# Editing a minibinder against a death-on-curing toxin

Our target was a type II toxin-antitoxin system death-on-curing family toxin from an Acidimicrobiales bacterium.

Target sequence: MTTTSTPTSSTKAAVLTCRLAWNHPLPDGNKRAAWAALIMFLDLNGYEWEPDPPQVDDAETAMLAVAAGDVDEAWLASWLRERTRQIGQPHSG

Starting binder: QSEEEARRKFVSFLAKKFGLSPEKADRIFERTMSGYKDAKEIEEFYDIIDQLDKFLKTGKYEEMSEPAKSQLLALIIAYDFANQ

This is the structural model for those sequences.
């Protein structure tokens, strides 16, 4: 659960996304709203998706798991790190 | 409403509400749309965009649907998080 690196933006993105998905009162649009918010947050922090755009089935599976409470913030942070890279930073495999 | 119309409204909304460049706003639209799987979800997002556009012009939050209110608040929260 606890990460020793400081990929602050990915961790913040996961916290944002999970809180939006878990704390909104109505299932209608909660996943949709959280997804759009995640996309904007990452773009504002200089992240690019790999692939770009992100794959719909992969994104849907992740967001459904988040909304159901089947995964936690650390899981989503890791999921994002595997699919995004920060602009201006060397990418590593 | 068409994708082209929805794109223009969403890009304008992000640019005016959050000060984003049109290029950045357009990229956000593309990436966001790629995560919506079926026509119903897409049509609902288009309706929300129309309400965001109307909100930009009127400021009348209380007249927005619950999904549109949720989307607006989620974007504001995301913006605030990004600028902390």
């Amino acid at each position: 659960m606890t990460t020793t690196s400081t990929p602050t933006s990915s961790t913040k993105a996961a916290v944002l996304t999970c809180r939006l998905a878990w704390n909104h009162p109505l299932p209608d649009g909660n996943k949709r709203a959280a997804w759009a918010a995640l996309i904007m947050f990452l773009d504002l922090n200089g992240y690019e998706w790999e692939p770009d755009p992100p794959q719909v089935d992969d994104a849907e599976t992740a967001m459904l798991a988040v909304a159901a409470g089947d995964v936690d913030e650390a899981w989503l942070a890791s999921w994002l790190r595997e699919r995004t890279r920060q602009i201006g930073q060397p990418h590593s495999g | 409403q068409s994708e082209e119309e929805a794109r223009r409204k969403f890009v304008s909304f992000l640019a005016k509400k959050f000060g984003l460049s049109p290029e950045k706003a357009d990229r956000i639209f593309e990436r966001t749309m790629s995560g919506y799987k079926d026509a119903k979800e897409i049509e609902e997002f288009y309706d929300i965009i129309d309400q965001l556009d109307k909100f930009l012009k009127t400021g009348k939050y209380e007249e927005m649907s619950e999904p549109a209110k949720s989307q607006l608040l989620a974007l504001i929260i995301a913006y605030d998080f990004a600028n902390q």

Every structure and binding change here came from a model's predictions, not from measurement.

## I48W and A78F

The I48W/A78F variant's predicted binding fell far short of the parent's, the parent being our best design so far. Binder I48 had rested against target R32, and binder A78 against target A37. With the edits, the model could not confidently place the binder. Perhaps a bulky ring didn't fit, though we couldn't tell which.

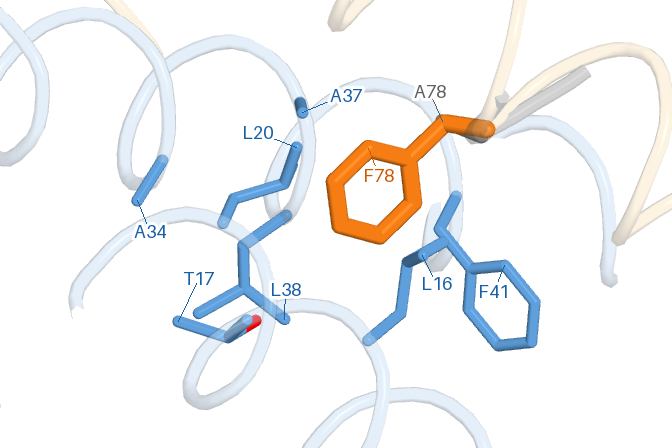
Binder edit A78F, with the old side chain gray, the new one orange, and target residues including L16, A37 and F41 blue. Each close-up shows one of several predicted models, with close polar atoms joined by dashes; some don't hold up in repeat predictions, and the text doesn't count them.

## Y36L and L75K

If Y36L and L75K were applied, the prediction went, binding would drop sharply. Binder Y36 had touched target W35 and hydrogen-bonded to the target's R32 backbone, while binder L75 lay against target A36 and M40. No reliable arrangement emerged. Burying lysine's charge is a plausible cause, but so is losing the tyrosine.

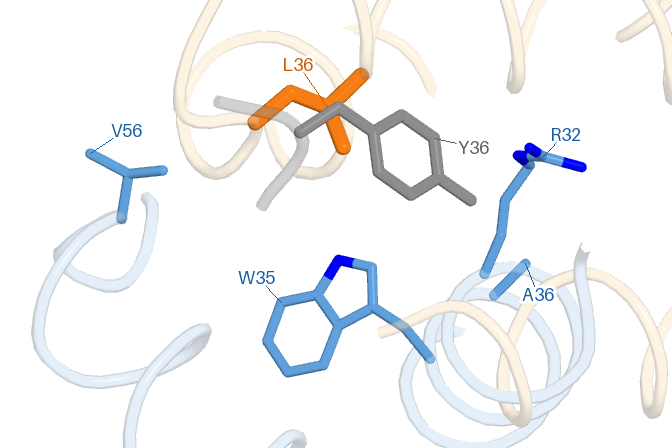
Y36L, overlaid on the parent's pose, beside target R32 and W35.

## F18D and E41Y

Next, F18D with E41Y: a large predicted regression from the parent. Binder F18 had covered target M40, whereas aspartate found no steady partner. Binder position 41 traded a salt bridge to target K31 for packing against target R32, and binder K24, Y36 and I48 also lost contacts. Losing either the greasy cover or the charge pairing might have been responsible.

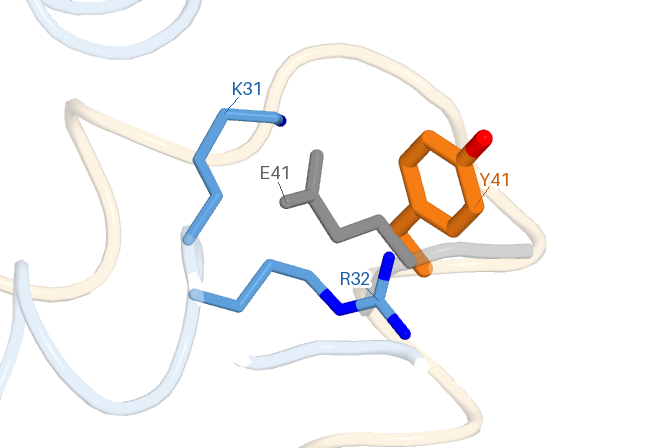
E41Y beside target K31 and R32.

## F18K and R31A

With F18K and R31A, predicted binding weakened greatly, and the binder's placement became uncertain. Binder R31 had lain along target I39, W49 and P54, formed salt bridges with D43 and D52, and hydrogen-bonded to the Y47 backbone. Alanine has neither that reach nor that charge. But F18K also removed the ring beside target M40, so we couldn't divide the blame.

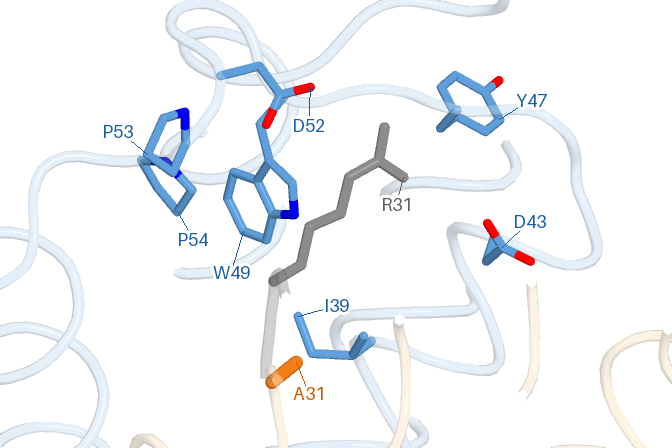
R31A among target I39, D43, W49 and D52.

## Q71L and F81L

Binding was evaluated for Q71L and F81L, which together were predicted to help. Binder position 71 still touched target A33, and position 81 still met target L16 and F41. Leucine may suit these nonpolar surfaces, but the unchanged contacts didn't explain the gain. This variant replaced the starting design as the parent.

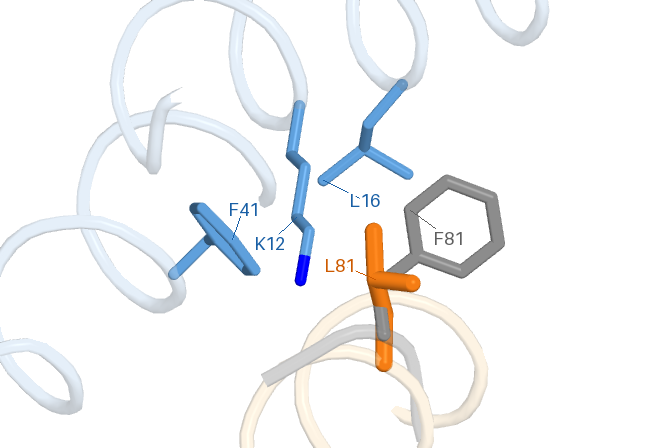
F81L beside target K12, L16 and F41.

## K24H and A78S

Per the model, K24H with A78S probably impaired recognition of the target. Binder K24 had formed a salt bridge with target D43 and leaned on L44; histidine, usually uncharged, only grazed them. Binder S78 added hydrogen bonds to the backbone of target A37 and F41, so new hydrogen bonds were no guarantee of a better prediction.

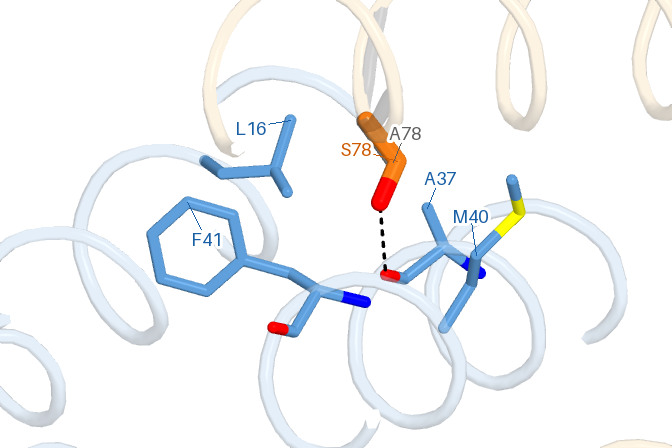
A78S beside target A37, M40 and F41.

## L71K and I77V

The L71K/I77V variant greatly underperformed the parent in modelled binding, with no dependable fit to the target. Binder L71 had sat against target A33, while binder I77 only brushed target L16 and L20. A charge on a nonpolar patch seems the likelier problem, though neither edit was tested alone.

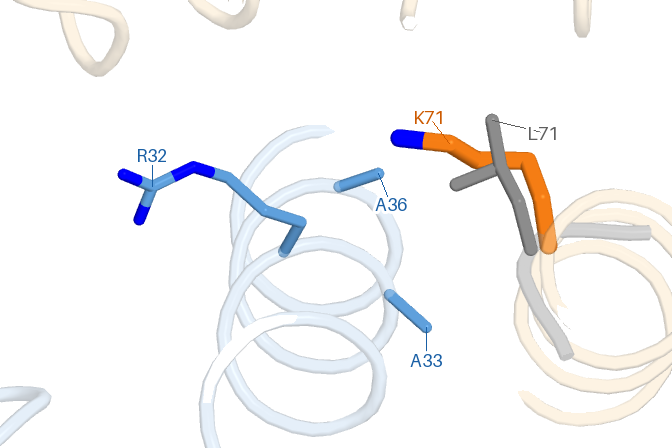
L71K near target R32, A33 and A36.

## T32I

If T32I was applied, binding was expected to stay about flat. Binder position 32 kept its contact with target A36 and its hydrogen bond to target W35, which used the binder's backbone and so didn't require threonine. Isoleucine also reached target I39, without evident benefit, and the parent stayed.

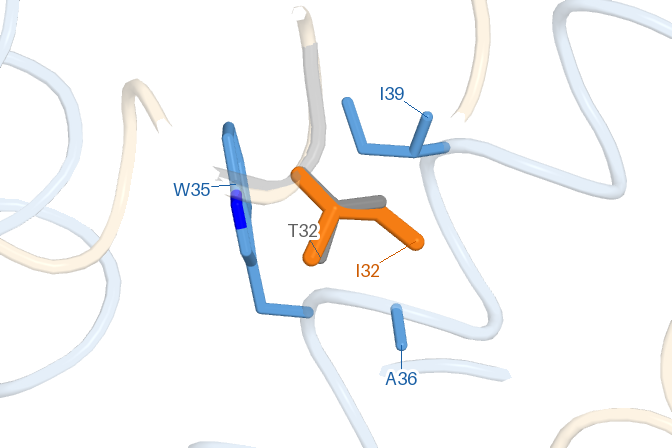
T32I beside target W35, A36 and I39.

## E41D

Then E41D: essentially no predicted change from the parent. The shorter acid moved its salt bridge from target K31 to neighboring R32, suggesting that either positive partner would do. The edit was not kept.

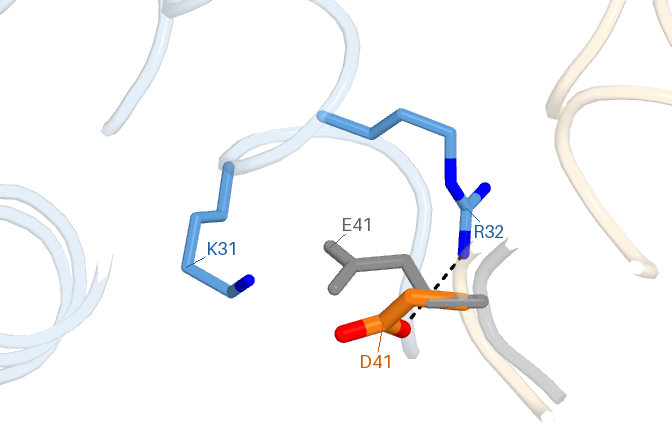
E41D beside target K31 and R32.

## L20F and K37Q

With L20F and K37Q, computed binding held roughly steady. Binder F20 pressed against target M40 and L44, which leucine had only skimmed. Binder Q37 stayed against target V56 and E60 but lost the salt bridge to D57, and binder Y79 lost its packing with target M40. Gains and losses may have cancelled; neither edit was kept.

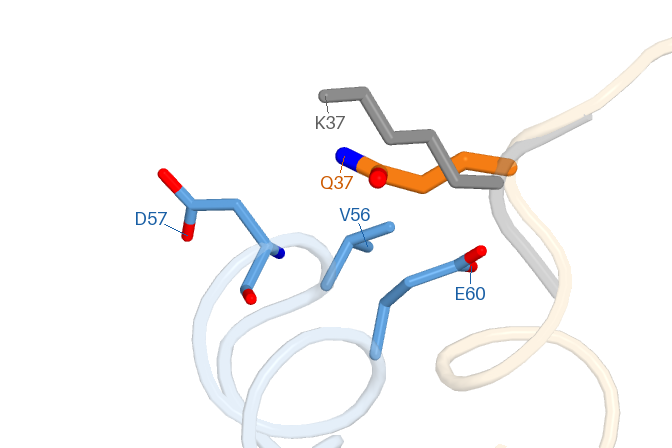
K37Q beside target V56, D57 and E60.

## L75G

Binding was modelled for L75G, which hurt it severely. Binder L75 had covered target A36 and M40, whereas glycine scarcely reached M40. Here we could pin the loss on one position. Removing the side chain probably left a hydrophobic gap, and glycine may also have loosened the binder's fourth helix.

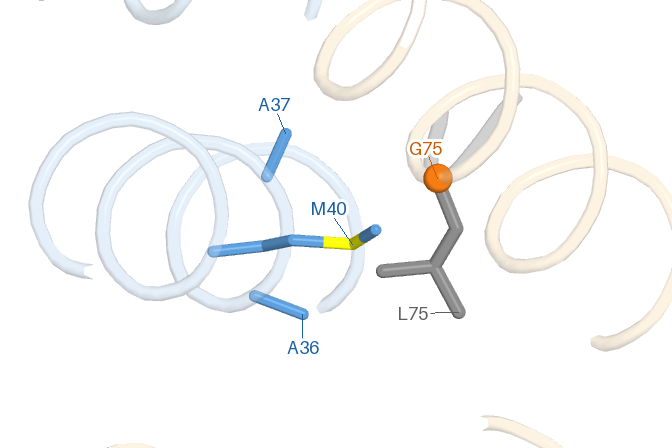
L75G opposite target A36, A37 and M40.

## I77A

According to the model, I77A probably enhanced recognition of the target. Binder I77 had made only glancing contact with target L16 and L20, and alanine just brushed L16. Next door, however, binder A78 gained packing against target M40 and F41. Trimming the side chain may have let the fourth helix settle closer. This variant became the parent.

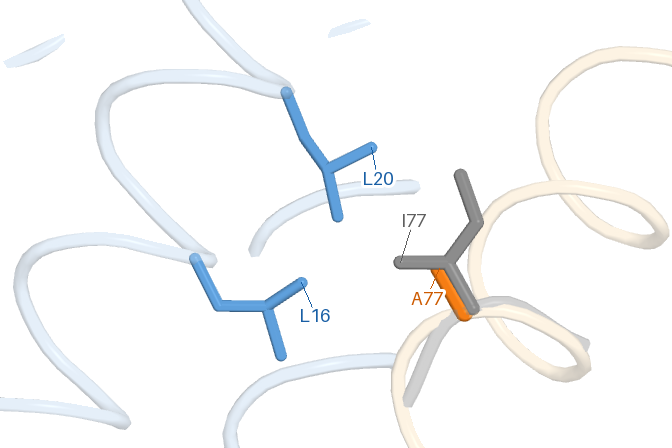
I77A beside target L16 and L20.

## L75F and L81Y

The L75F/L81Y variant trailed the parent in predicted binding. Binder position 75 still met target A36 and M40, and position 81 still met target K12, L16 and F41. Yet binder A78 lost its packing with target F41, as did binder F45 with target R32. One or both rings may have nudged the binder out of position.

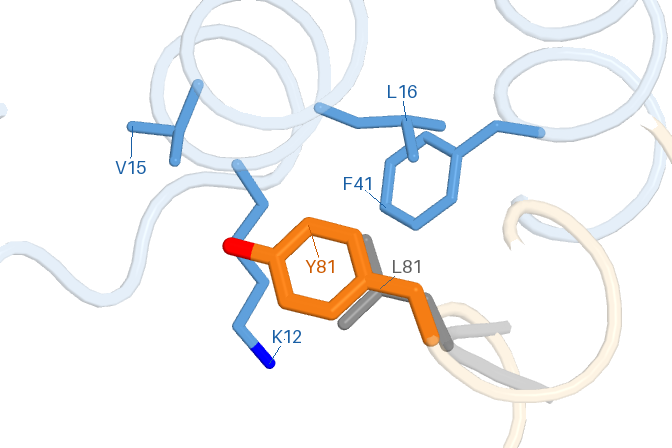
L81Y among target K12, V15, L16 and F41.

## S34V and G35L

If S34V and G35L were applied, binding was predicted to go up. At the end of the binder's second helix, position 34 shifted from target P53 to W35 and V56. Binder G35 had hardly engaged the target; leucine nestled among target R32, W35, A59, E60 and M63, with a backbone hydrogen bond to R32.

Elsewhere, binder K37 and E41 gained salt bridges, while some other contacts disappeared. Filling the space around target W35 plausibly helped, though neither edit could claim the credit alone. Both were carried forward.

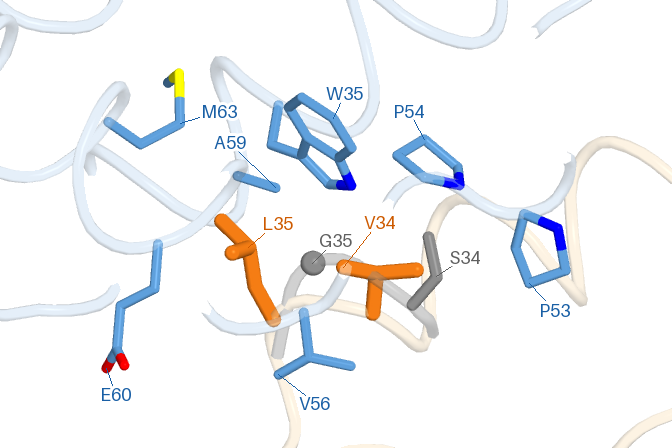
S34V and G35L among target W35, V56, A59, E60 and M63.

## A78K and A82Q

Next, A78K with A82Q: a steep predicted decline from the parent. Binder A78 had fitted against target A37, M40 and F41, and binder A82 against target F41 and L44. The model found no convincing complex, perhaps because long polar side chains suited this close hydrophobic surface poorly.

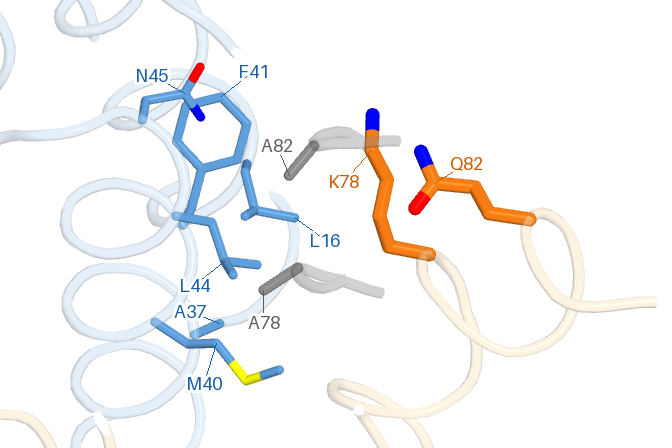
A78K and A82Q, overlaid on the parent's pose, near target A37, M40, F41 and L44.

## L75A and A82N

With L75A and A82N, modelled binding weakened. Binder A75 still reached target M40 but no longer A36. Binder N82 kept its packing and added a hydrogen bond to target N45, and binder R27 gained a salt bridge to target E48. Lost bulk at position 75 may have outweighed these additions, echoing L75G, though asparagine could also have cost something.

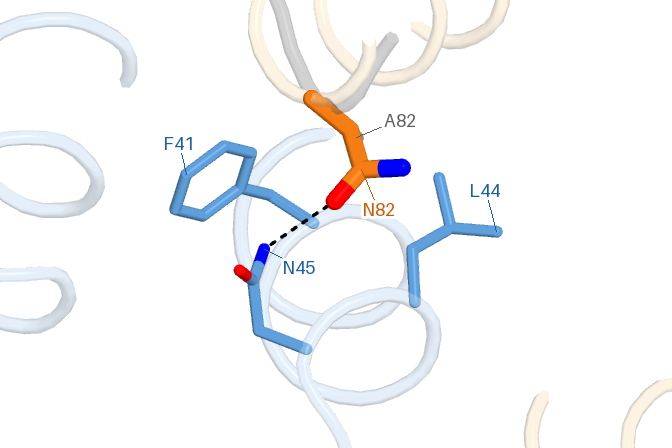
A82N beside target F41, L44 and N45.

## L75I

Binding was computed for L75I, which neither helped nor hurt appreciably. Isoleucine retained target A36 and M40, with some packing reshuffled elsewhere. A hydrophobic side chain of leucine's size apparently sufficed, and the parent stayed.

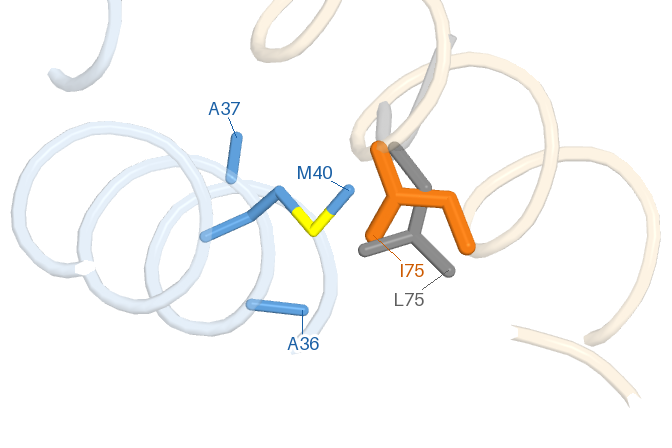
L75I opposite target A36, A37 and M40.

## S34V, G35L, Q71L, I77A and F81L together

The best design carried these edits and was predicted to bind far better than the start, with a confidently modelled interface.

Final binder: QSEEEARRKFVSFLAKKFGLSPEKADRIFERTMVLYKDAKEIEEFYDIIDQLDKFLKTGKYEEMSEPAKSLLLALIAAYDLANQ

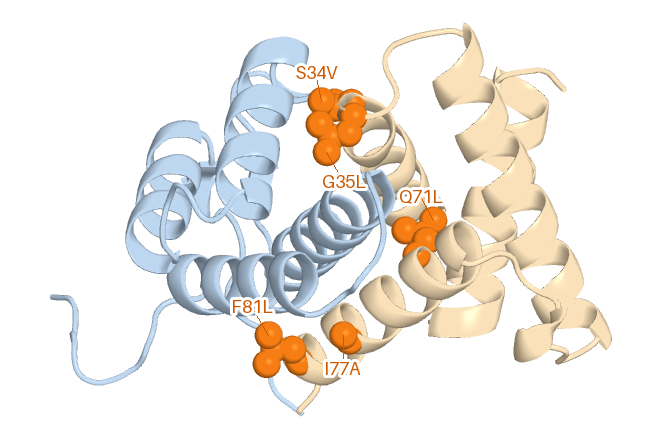
The final complex, with the target pale blue, the binder pale orange, and side chains changed from the start as orange spheres.

So what did this target want? The predictions favored a compact, nonpolar face on the binder's fourth helix, against target A36, A37, M40, F41 and L44. The clearest evidence was for leucine or isoleucine at binder position 75, and alanine over isoleucine at 77. Paired edits also pointed to alanines at 78 and 82 and leucines at 71 and 81.

Around the second helix, they favored binder V34 and L35 together against target W35. The best design also kept binder F18 on target M40, positive K24 and R31 facing target D43, and an acid at binder position 41 near target K31 and R32, though these residues' importance was never isolated.

The predictions argued against glycine at binder position 75 and, less certainly because those edits came in pairs, against alanine at 75, aromatic rings at 75 or 78, and charges at 18, 71, 75 or 78.